The target is a four helix bundle protein from Robertkochia marina.

Target sequence: MMMTSRISYPQGNRRAQDLPVYKKAVEIFSMSRELVRLATADKNLLDMSLSRERLDRISSSLLSSSIGLAPSIAMVEGSPDPLMRIKSLRFLQQETGKLQRYCEQIDSRLGHSKTFVKRLQNEIVQFRKLQSHWVGRLRELN

Starting nanobody, numbered sequentially along the chain: DVQLQESGGGLVQAGGSLRLSCAASGSIDDIFIMGWWRQAPGKEREFVARIIDRTNIALADSVKGRFTISIDSAENTLALQMNRLKPEDTAVYYCFALSTRVYWGQGTQVTVSS

Structure prediction before any mutation:
Amino acid sequence: MMMTSRISYPQGNRRAQDLPVYKKAVEIFSMSRELVRLATADKNLLDMSLSRERLDRISSSLLSSSIGLAPSIAMVEGSPDPLMRIKSLRFLQQETGKLQRYCEQIDSRLGHSKTFVKRLQNEIVQFRKLQSHWVGRLRELN
Amino acid sequence: DVQLQESGGGLVQAGGSLRLSCAASGSIDDIFIMGWWRQAPGKEREFVARIIDRTNIALADSVKGRFTISIDSAENTLALQMNRLKPEDTAVYYCFALSTRVYWGQGTQVTVSS
């Protein structure tokens, strides 16, 4: 199903894709996918989750949590149902916390000097800041 | 920034061997994954082999037992030893390195004639 929906009431068309928080979510997914493809020998999610290699299993979890960020933002912006918006926001916050933990697990298992992982951790920190700003704006509009 | 230069490609008969090298330069201290992907004409790039922290090796199923990946003690040069080559191994081989981001070489052509 297409994830596009109307989110702007009096001001015409406003797309979730233009939000800084949405763009950051896409960036986090892109970085997560890149890391996972290179580290797990391009395994699919099922093979990663069943792998004897711990790094592969953590990678499966990282990728899974990163996939849901942008769609959840789009759901919050476009859904007319307040309950669905609340559920989507809670899901987003939970997955963001998981991403932080998975990055910490990957960093600790790979030892010293994993600059890509540290860069991804920083992007997640920035995402949390953008998320807080975005949530504040949503409350002001209603 | 990291620069990667592949070498060692060429034309070889089926059953033959080639050794690819990938020299890394620039900001190399932060590289933690290196490896090879390849792209045959009309196909998407496919994984070949990678090494994490000089010790954790993974190879694609299609090349296990035939290809060996290694990195020398200087940590600047990645090698791919390709034995018992098949026409199906014909592709452009790309070296990659993951540090702050992924860096790719320009590729080196490997052609295996039947």
């Amino acid at each position: 199903m297409m994830m596009t929906s109307r989110i702007s009431y009096p001001q015409g068309n406003r797309r979730a894709q233009d939000l800084p928080v949405y763009k950051k979510a896409v960036e986090i997914f892109s970085m997560s996918r890149e890391l996972v493809r290179l580290a797990t020998a391009d395994k699919n999610l099922l093979d990663m989750s069943l792998s004897r290699e711990r790094l592969d299993r953590i990678s499966s979890s990282l990728l899974s949590s990163s996939i849901g960020l942008a769609p959840s933002i789009a759901m919050v912006e476009g859904s007319p149902d307040p309950l669905m918006r609340i559920k989507s926001l809670r899901f987003l916050q939970q997955e963001t916390g998981k991403l932080q933990r998975y990055c910490e697990q990957i960093d600790s298992r790979l030892g010293h000097s994993k600059t890509f992982v540290k860069r991804l951790q920083n992007e997640i920190v920035q995402f949390r800041k953008l998320q807080s700003h975005w949530v504040g704006r949503l409350r002001e509009l209603n | 920034d990291v620069q990667l230069q592949e070498s060692g490609g060429g034309l070889v008969q089926a059953g033959g061997s080639l050794r690819l090298s990938c020299a890394a330069s620039g900001s190399i201290d932060d590289i933690f994954i290196m490896g090879w992907w390849r792209q045959a004409p009309g196909k998407e790039r496919e994984f070949v082999a990678r090494i994490i922290d000089r010790t954790n090796i993974a190879l694609a199923d299609s090349v296990k037992g035939r290809f060996t990946i290694s990195i020398d003690s200087a940590e600047n040069t990645l090698a791919l030893q390709m034995n018992r080559l098949k026409p199906e191994d014909t592709a452009v081989y790309y070296c990659f390195a993951l540090s702050t981001r992924v860096y790719w070489g320009q590729g080196t052509q490997v052609t295996v004639s039947s």

However plausible, the structures and binding effects described here are computed, not measured.

## I52L and L98E

The first variant combines I52L in CDR2 with L98E in CDR3 and ranks far worse than the starting design, which remains the current lead. Originally, I52 rests against target A39, and L98 against target L38 and F116. The variant has no reliable pose. A carboxylate among those nonpolar side chains is a likely cause, although I52L may contribute.

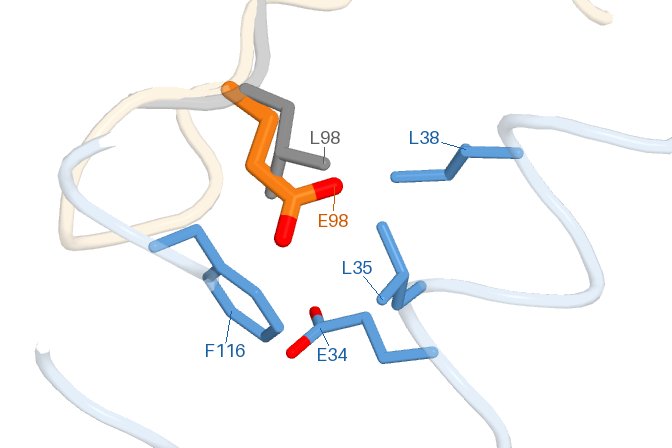
L98E, with the variant laid onto the earlier pose, showing the old side chain in gray, the new in orange and target E34, L35, L38 and F116 in blue. Here and below, any dashes link polar atoms that lie close in one sampled model; the discussion ignores those that don't recur across predictions.

## D53F

The CDR2 mutation D53F gives a predicted loss. The aspartate forms a salt bridge with target K114, whereas the phenylalanine lies against target L110 and H112. The added packing apparently does not repay the lost charge pair, and D53 stays.

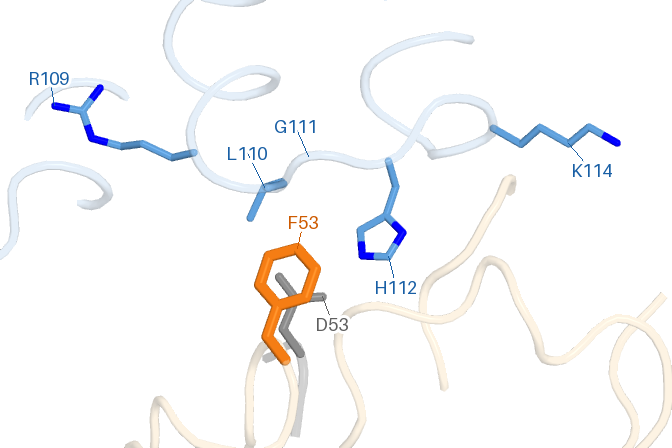
D53F with target L110, H112 and K114.

## D29E and T100D

With D29E in CDR1 and T100D in CDR3, the variant ranks better and becomes the current lead. D29 grazes target S113, while E29 has no lasting partner. D100, like the threonine, touches target T115 and hydrogen-bonds through its backbone to target R119. Negative charge near that arginine may help, but no new contact explains the result, and neither mutation can be credited alone.

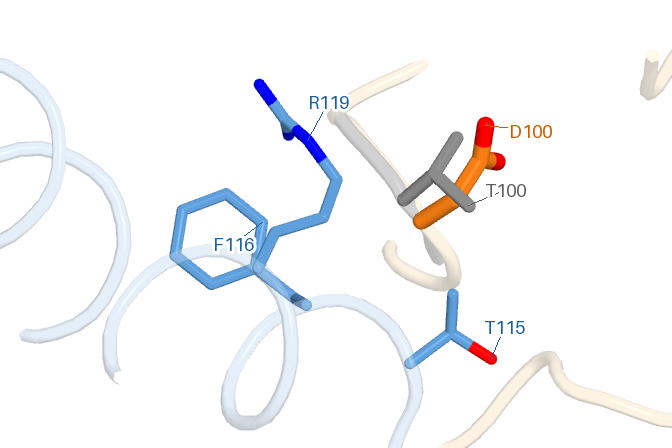
T100D with target T115, F116 and R119.

## D30N and R50F

Pairing D30N in CDR1 with R50F in CDR2 brings a large predicted loss. In the current lead, D30 hydrogen-bonds to target T115, and R50 to the backbone of target A39. A phenyl ring cannot donate such a bond, and asparagine removes the charge at position 30. Either could matter, but the variant cannot be placed on the target with confidence.

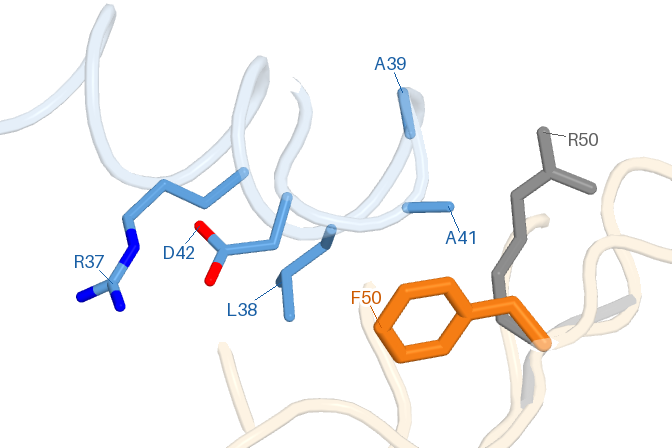
R50F, with the variant laid onto the earlier pose, beside target L38, A39 and D42.

## D30E and F96Y

A variant carrying D30E and the CDR3 mutation F96Y underperforms in silico. E30 keeps a hydrogen bond to target T115 and adds one from its own backbone to target S113. Y96 retains the ring's contact with target L38 and bonds to that residue's backbone, while the binder's framework residue W37 loses touch with L38. The extra hydrogen bonds bring no net benefit, and both mutations are dropped.

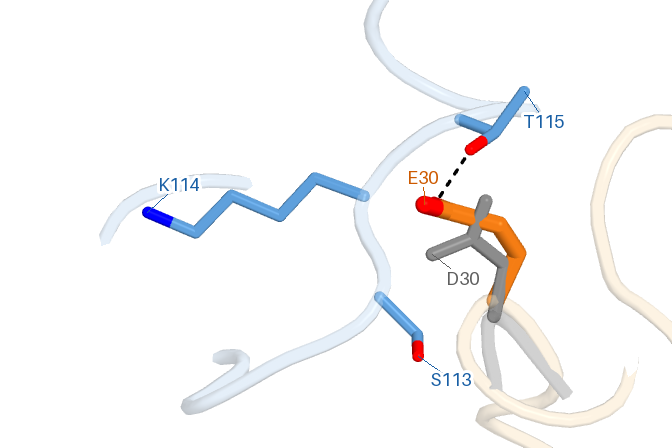
D30E with target S113, K114 and T115.

## F96Y

On its own, F96Y is also inferior to the current lead by the score. The tyrosine again sits against target L38, as phenylalanine does, and adds a hydrogen bond to its backbone. One interpretation is that stripping water from the hydroxyl costs more than this bond returns.

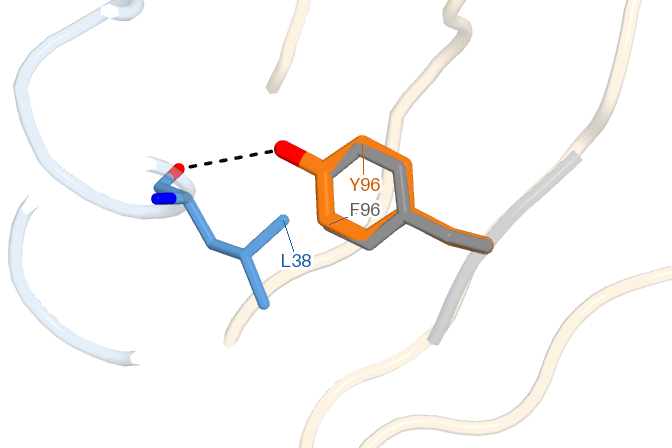
F96Y with target L38.

## N56H and A58V

Together, the CDR2 mutations N56H and A58V rank far worse. N56 skims target E53, H56 finds no steady partner, and position 58 only brushes target A41 in either form. Elsewhere, binder F32, I33 and I52 gain contacts with target V117, L38 and L55, respectively, but binder W37 loses target L38 and D42, and binder D100 loses target T115. This suggests an unfavorable shift across the interface, which cannot be assigned to one mutation.

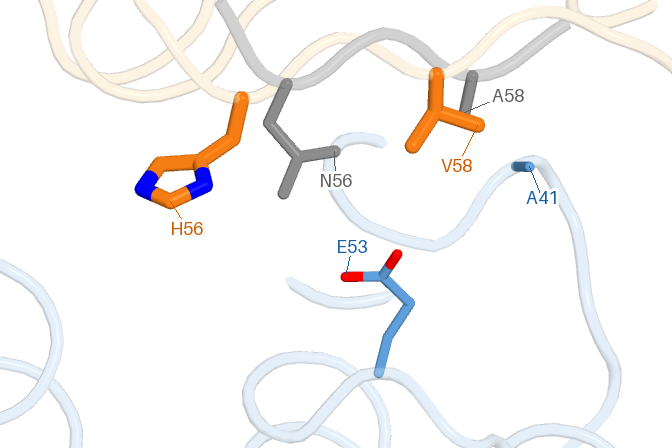
N56H and A58V with target A41 and E53.

## F32L and I52F

The variant with F32L in CDR1 and I52F in CDR2 outperforms the current lead in silico, and both mutations are carried forward. F32 packs against target L35, L110 and F116, whereas L32 only skirts target D107, R109 and V117. Position 52 exchanges target A39 for the larger hydrophobic side chains of L55 and I106.

Binder I33 also gains target L38, binder D30 moves its hydrogen bond from target T115 to the K114 backbone, and binder D100 loses contact with T115. Moving aromatic bulk between the loops may improve the fit, though the two effects are not separated.

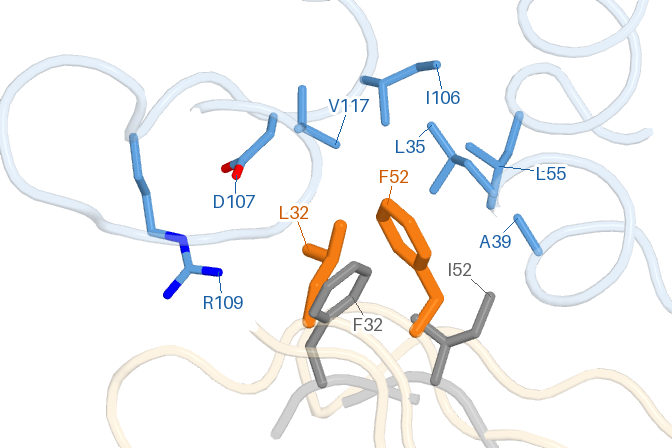
F32L and I52F with target L35, A39, L55 and I106.

## D100P

In CDR3, D100P ranks worse. Proline rests against target T115 and R119 but lacks the backbone hydrogen bond that D100 makes to R119. The CDR1 hydrogen bonds also rearrange, and binder W37 loses target L38. The proline ring may restrict a backbone geometry that both threonine and aspartate allow.

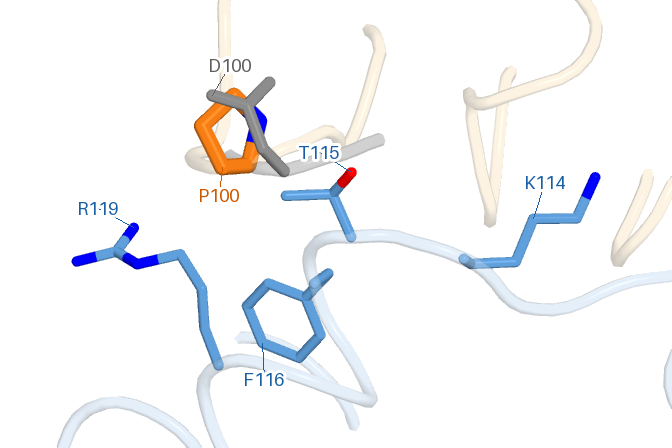
D100P with target T115, F116 and R119.

## I33L and F96Y

A large predicted loss follows when I33L in CDR1 accompanies F96Y. L33 touches target L38 and A39 just as isoleucine does, and Y96 again adds its bond to the L38 backbone. F96Y alone costs less in an earlier lead, hinting that side-chain branching at position 33 matters, but the contacts do not explain the size of the drop.

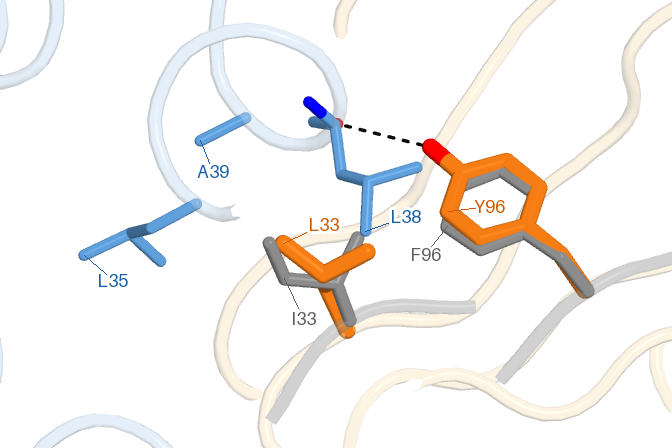
I33L and F96Y with target L35, L38 and A39.

## N56D

The CDR2 mutation N56D is superior by the score, and this variant becomes the current lead. Where asparagine merely grazes target E53, aspartate forms a salt bridge with target R109. That attraction appears to outweigh the like charge of nearby E53.

CDR1 adjusts too: the E29 backbone bonds to target K114, and D30 leaves K114 to bond with target T115, including its backbone. Binder F52 gives up target I106.

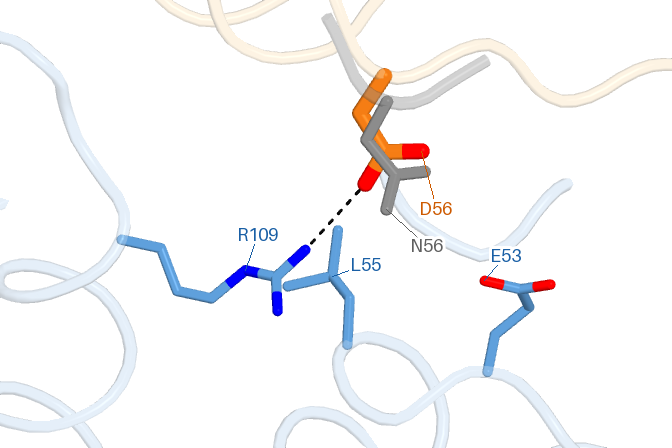
N56D with target E53, L55 and R109.

## D56S

At the same position, D56S produces a predicted loss. Serine only brushes target E53, and the bridge to target R109 disappears, along with the newly formed bonds of binder E29 and D30. Binder F52 regains target I106 and binder S99 makes a backbone bond with target F116, without making up the difference. With both neutral asparagine and serine ranking below aspartate, the charge is the likely advantage.

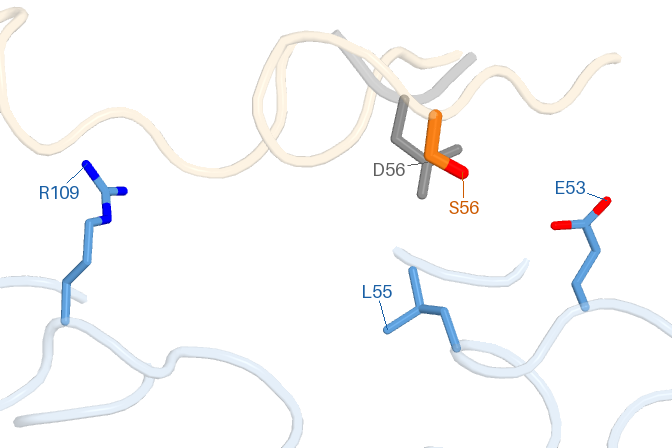
D56S with target E53, L55 and R109.

## D30H and D100E

Combining D30H in CDR1 with D100E in CDR3 ranks worse. H30 bonds to the backbone of target S113 in place of the aspartate's hydrogen bonds and packing at target T115. E100 preserves the backbone bond to target R119. Losing T115 is the more visible explanation, although the longer side chain at position 100 may also carry a cost.

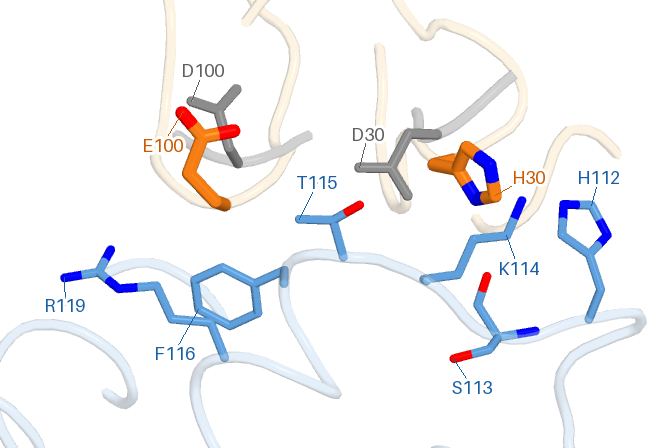
D30H and D100E with target S113, T115 and R119.

## D30F and D100N

The variant bearing D30F and D100N underperforms in silico. F30 lies against target K114 and T115 without the aspartate's hydrogen bonds, while N100 keeps the backbone bond to target R119. Binder F52 and S99 gain contacts, but binder E29 loses its bond to K114, and binder L32 loses the packing it has in the current lead against target L110 and K114. A loosened CDR1, or the removal of two negative charges near basic target residues, could be responsible.

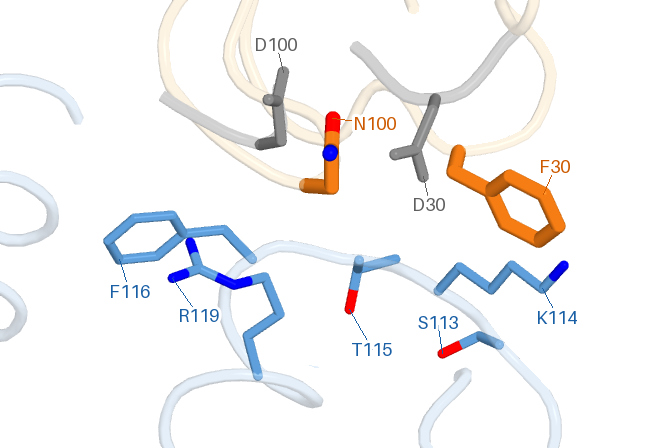
D30F and D100N with target K114, T115 and R119.

## D30Y and I33K

Two CDR1 mutations, D30Y and I33K, make a variant that is far inferior by the score. No dependable pose emerges. Tyrosine replaces the carboxylate that engages target T115, and lysine puts a charge where isoleucine meets the nonpolar target residues L38 and A39. Both are plausible liabilities, and neither is kept.

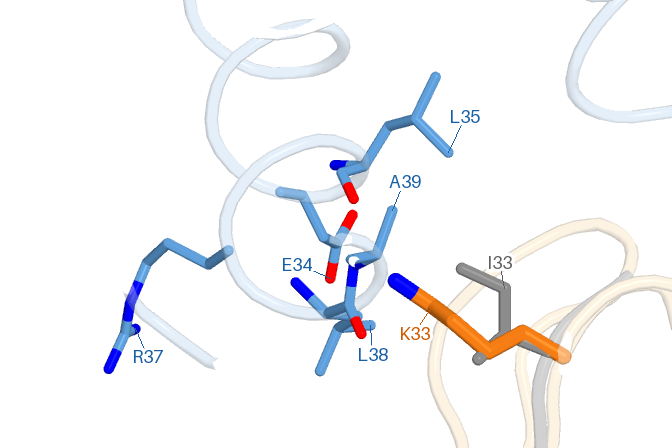
I33K, with the variant laid onto the earlier pose, beside target L35, L38 and A39.

## What the predictions favor

The best design overall carries D29E, F32L, I52F, N56D and T100D. It ranks far better than the starting nanobody, and its interface is modelled with confidence.

Final sequence: DVQLQESGGGLVQAGGSLRLSCAASGSIEDILIMGWWRQAPGKEREFVARIFDRTDIALADSVKGRFTISIDSAENTLALQMNRLKPEDTAVYYCFALSDRVYWGQGTQVTVSS

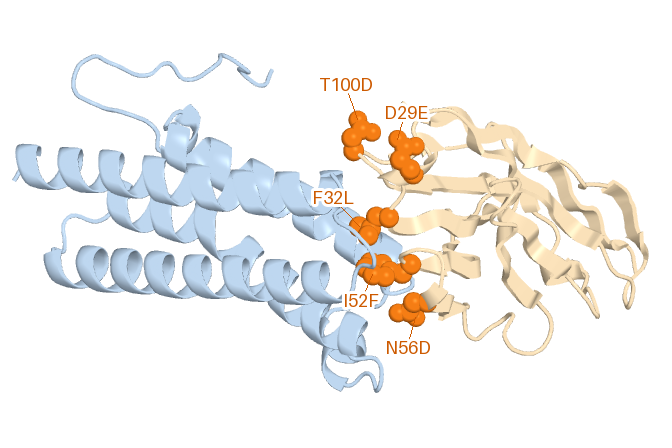
The whole final complex, with the target pale blue, the binder pale orange and the side chains that differ from the start as orange spheres.

The predictions favor a nonpolar surface around target L38, supplied by binder I33, W37, F96, L98 and V102. A second hydrophobic patch pairs binder L32 and F52 with target L110, with F52 also reaching target L55. This leucine and phenylalanine are supported only as a pair.

Around these patches, the preferred binder side chains are charged. D30 hydrogen-bonds to target T115, D53 and D56 form salt bridges with target K114 and R109, and R50 bonds to the backbone of target A39. Position 100 appears to need a backbone able to bond with target R119, which aspartate allows.

The predictions argue against tyrosine at 96, proline at 100, phenylalanine at 53 and loss of the charge at 56. Paired mutations suggest, less directly, keeping D30, I33 and R50 and avoiding charged side chains at 33 and 98, where the binder meets the target's nonpolar helix surface.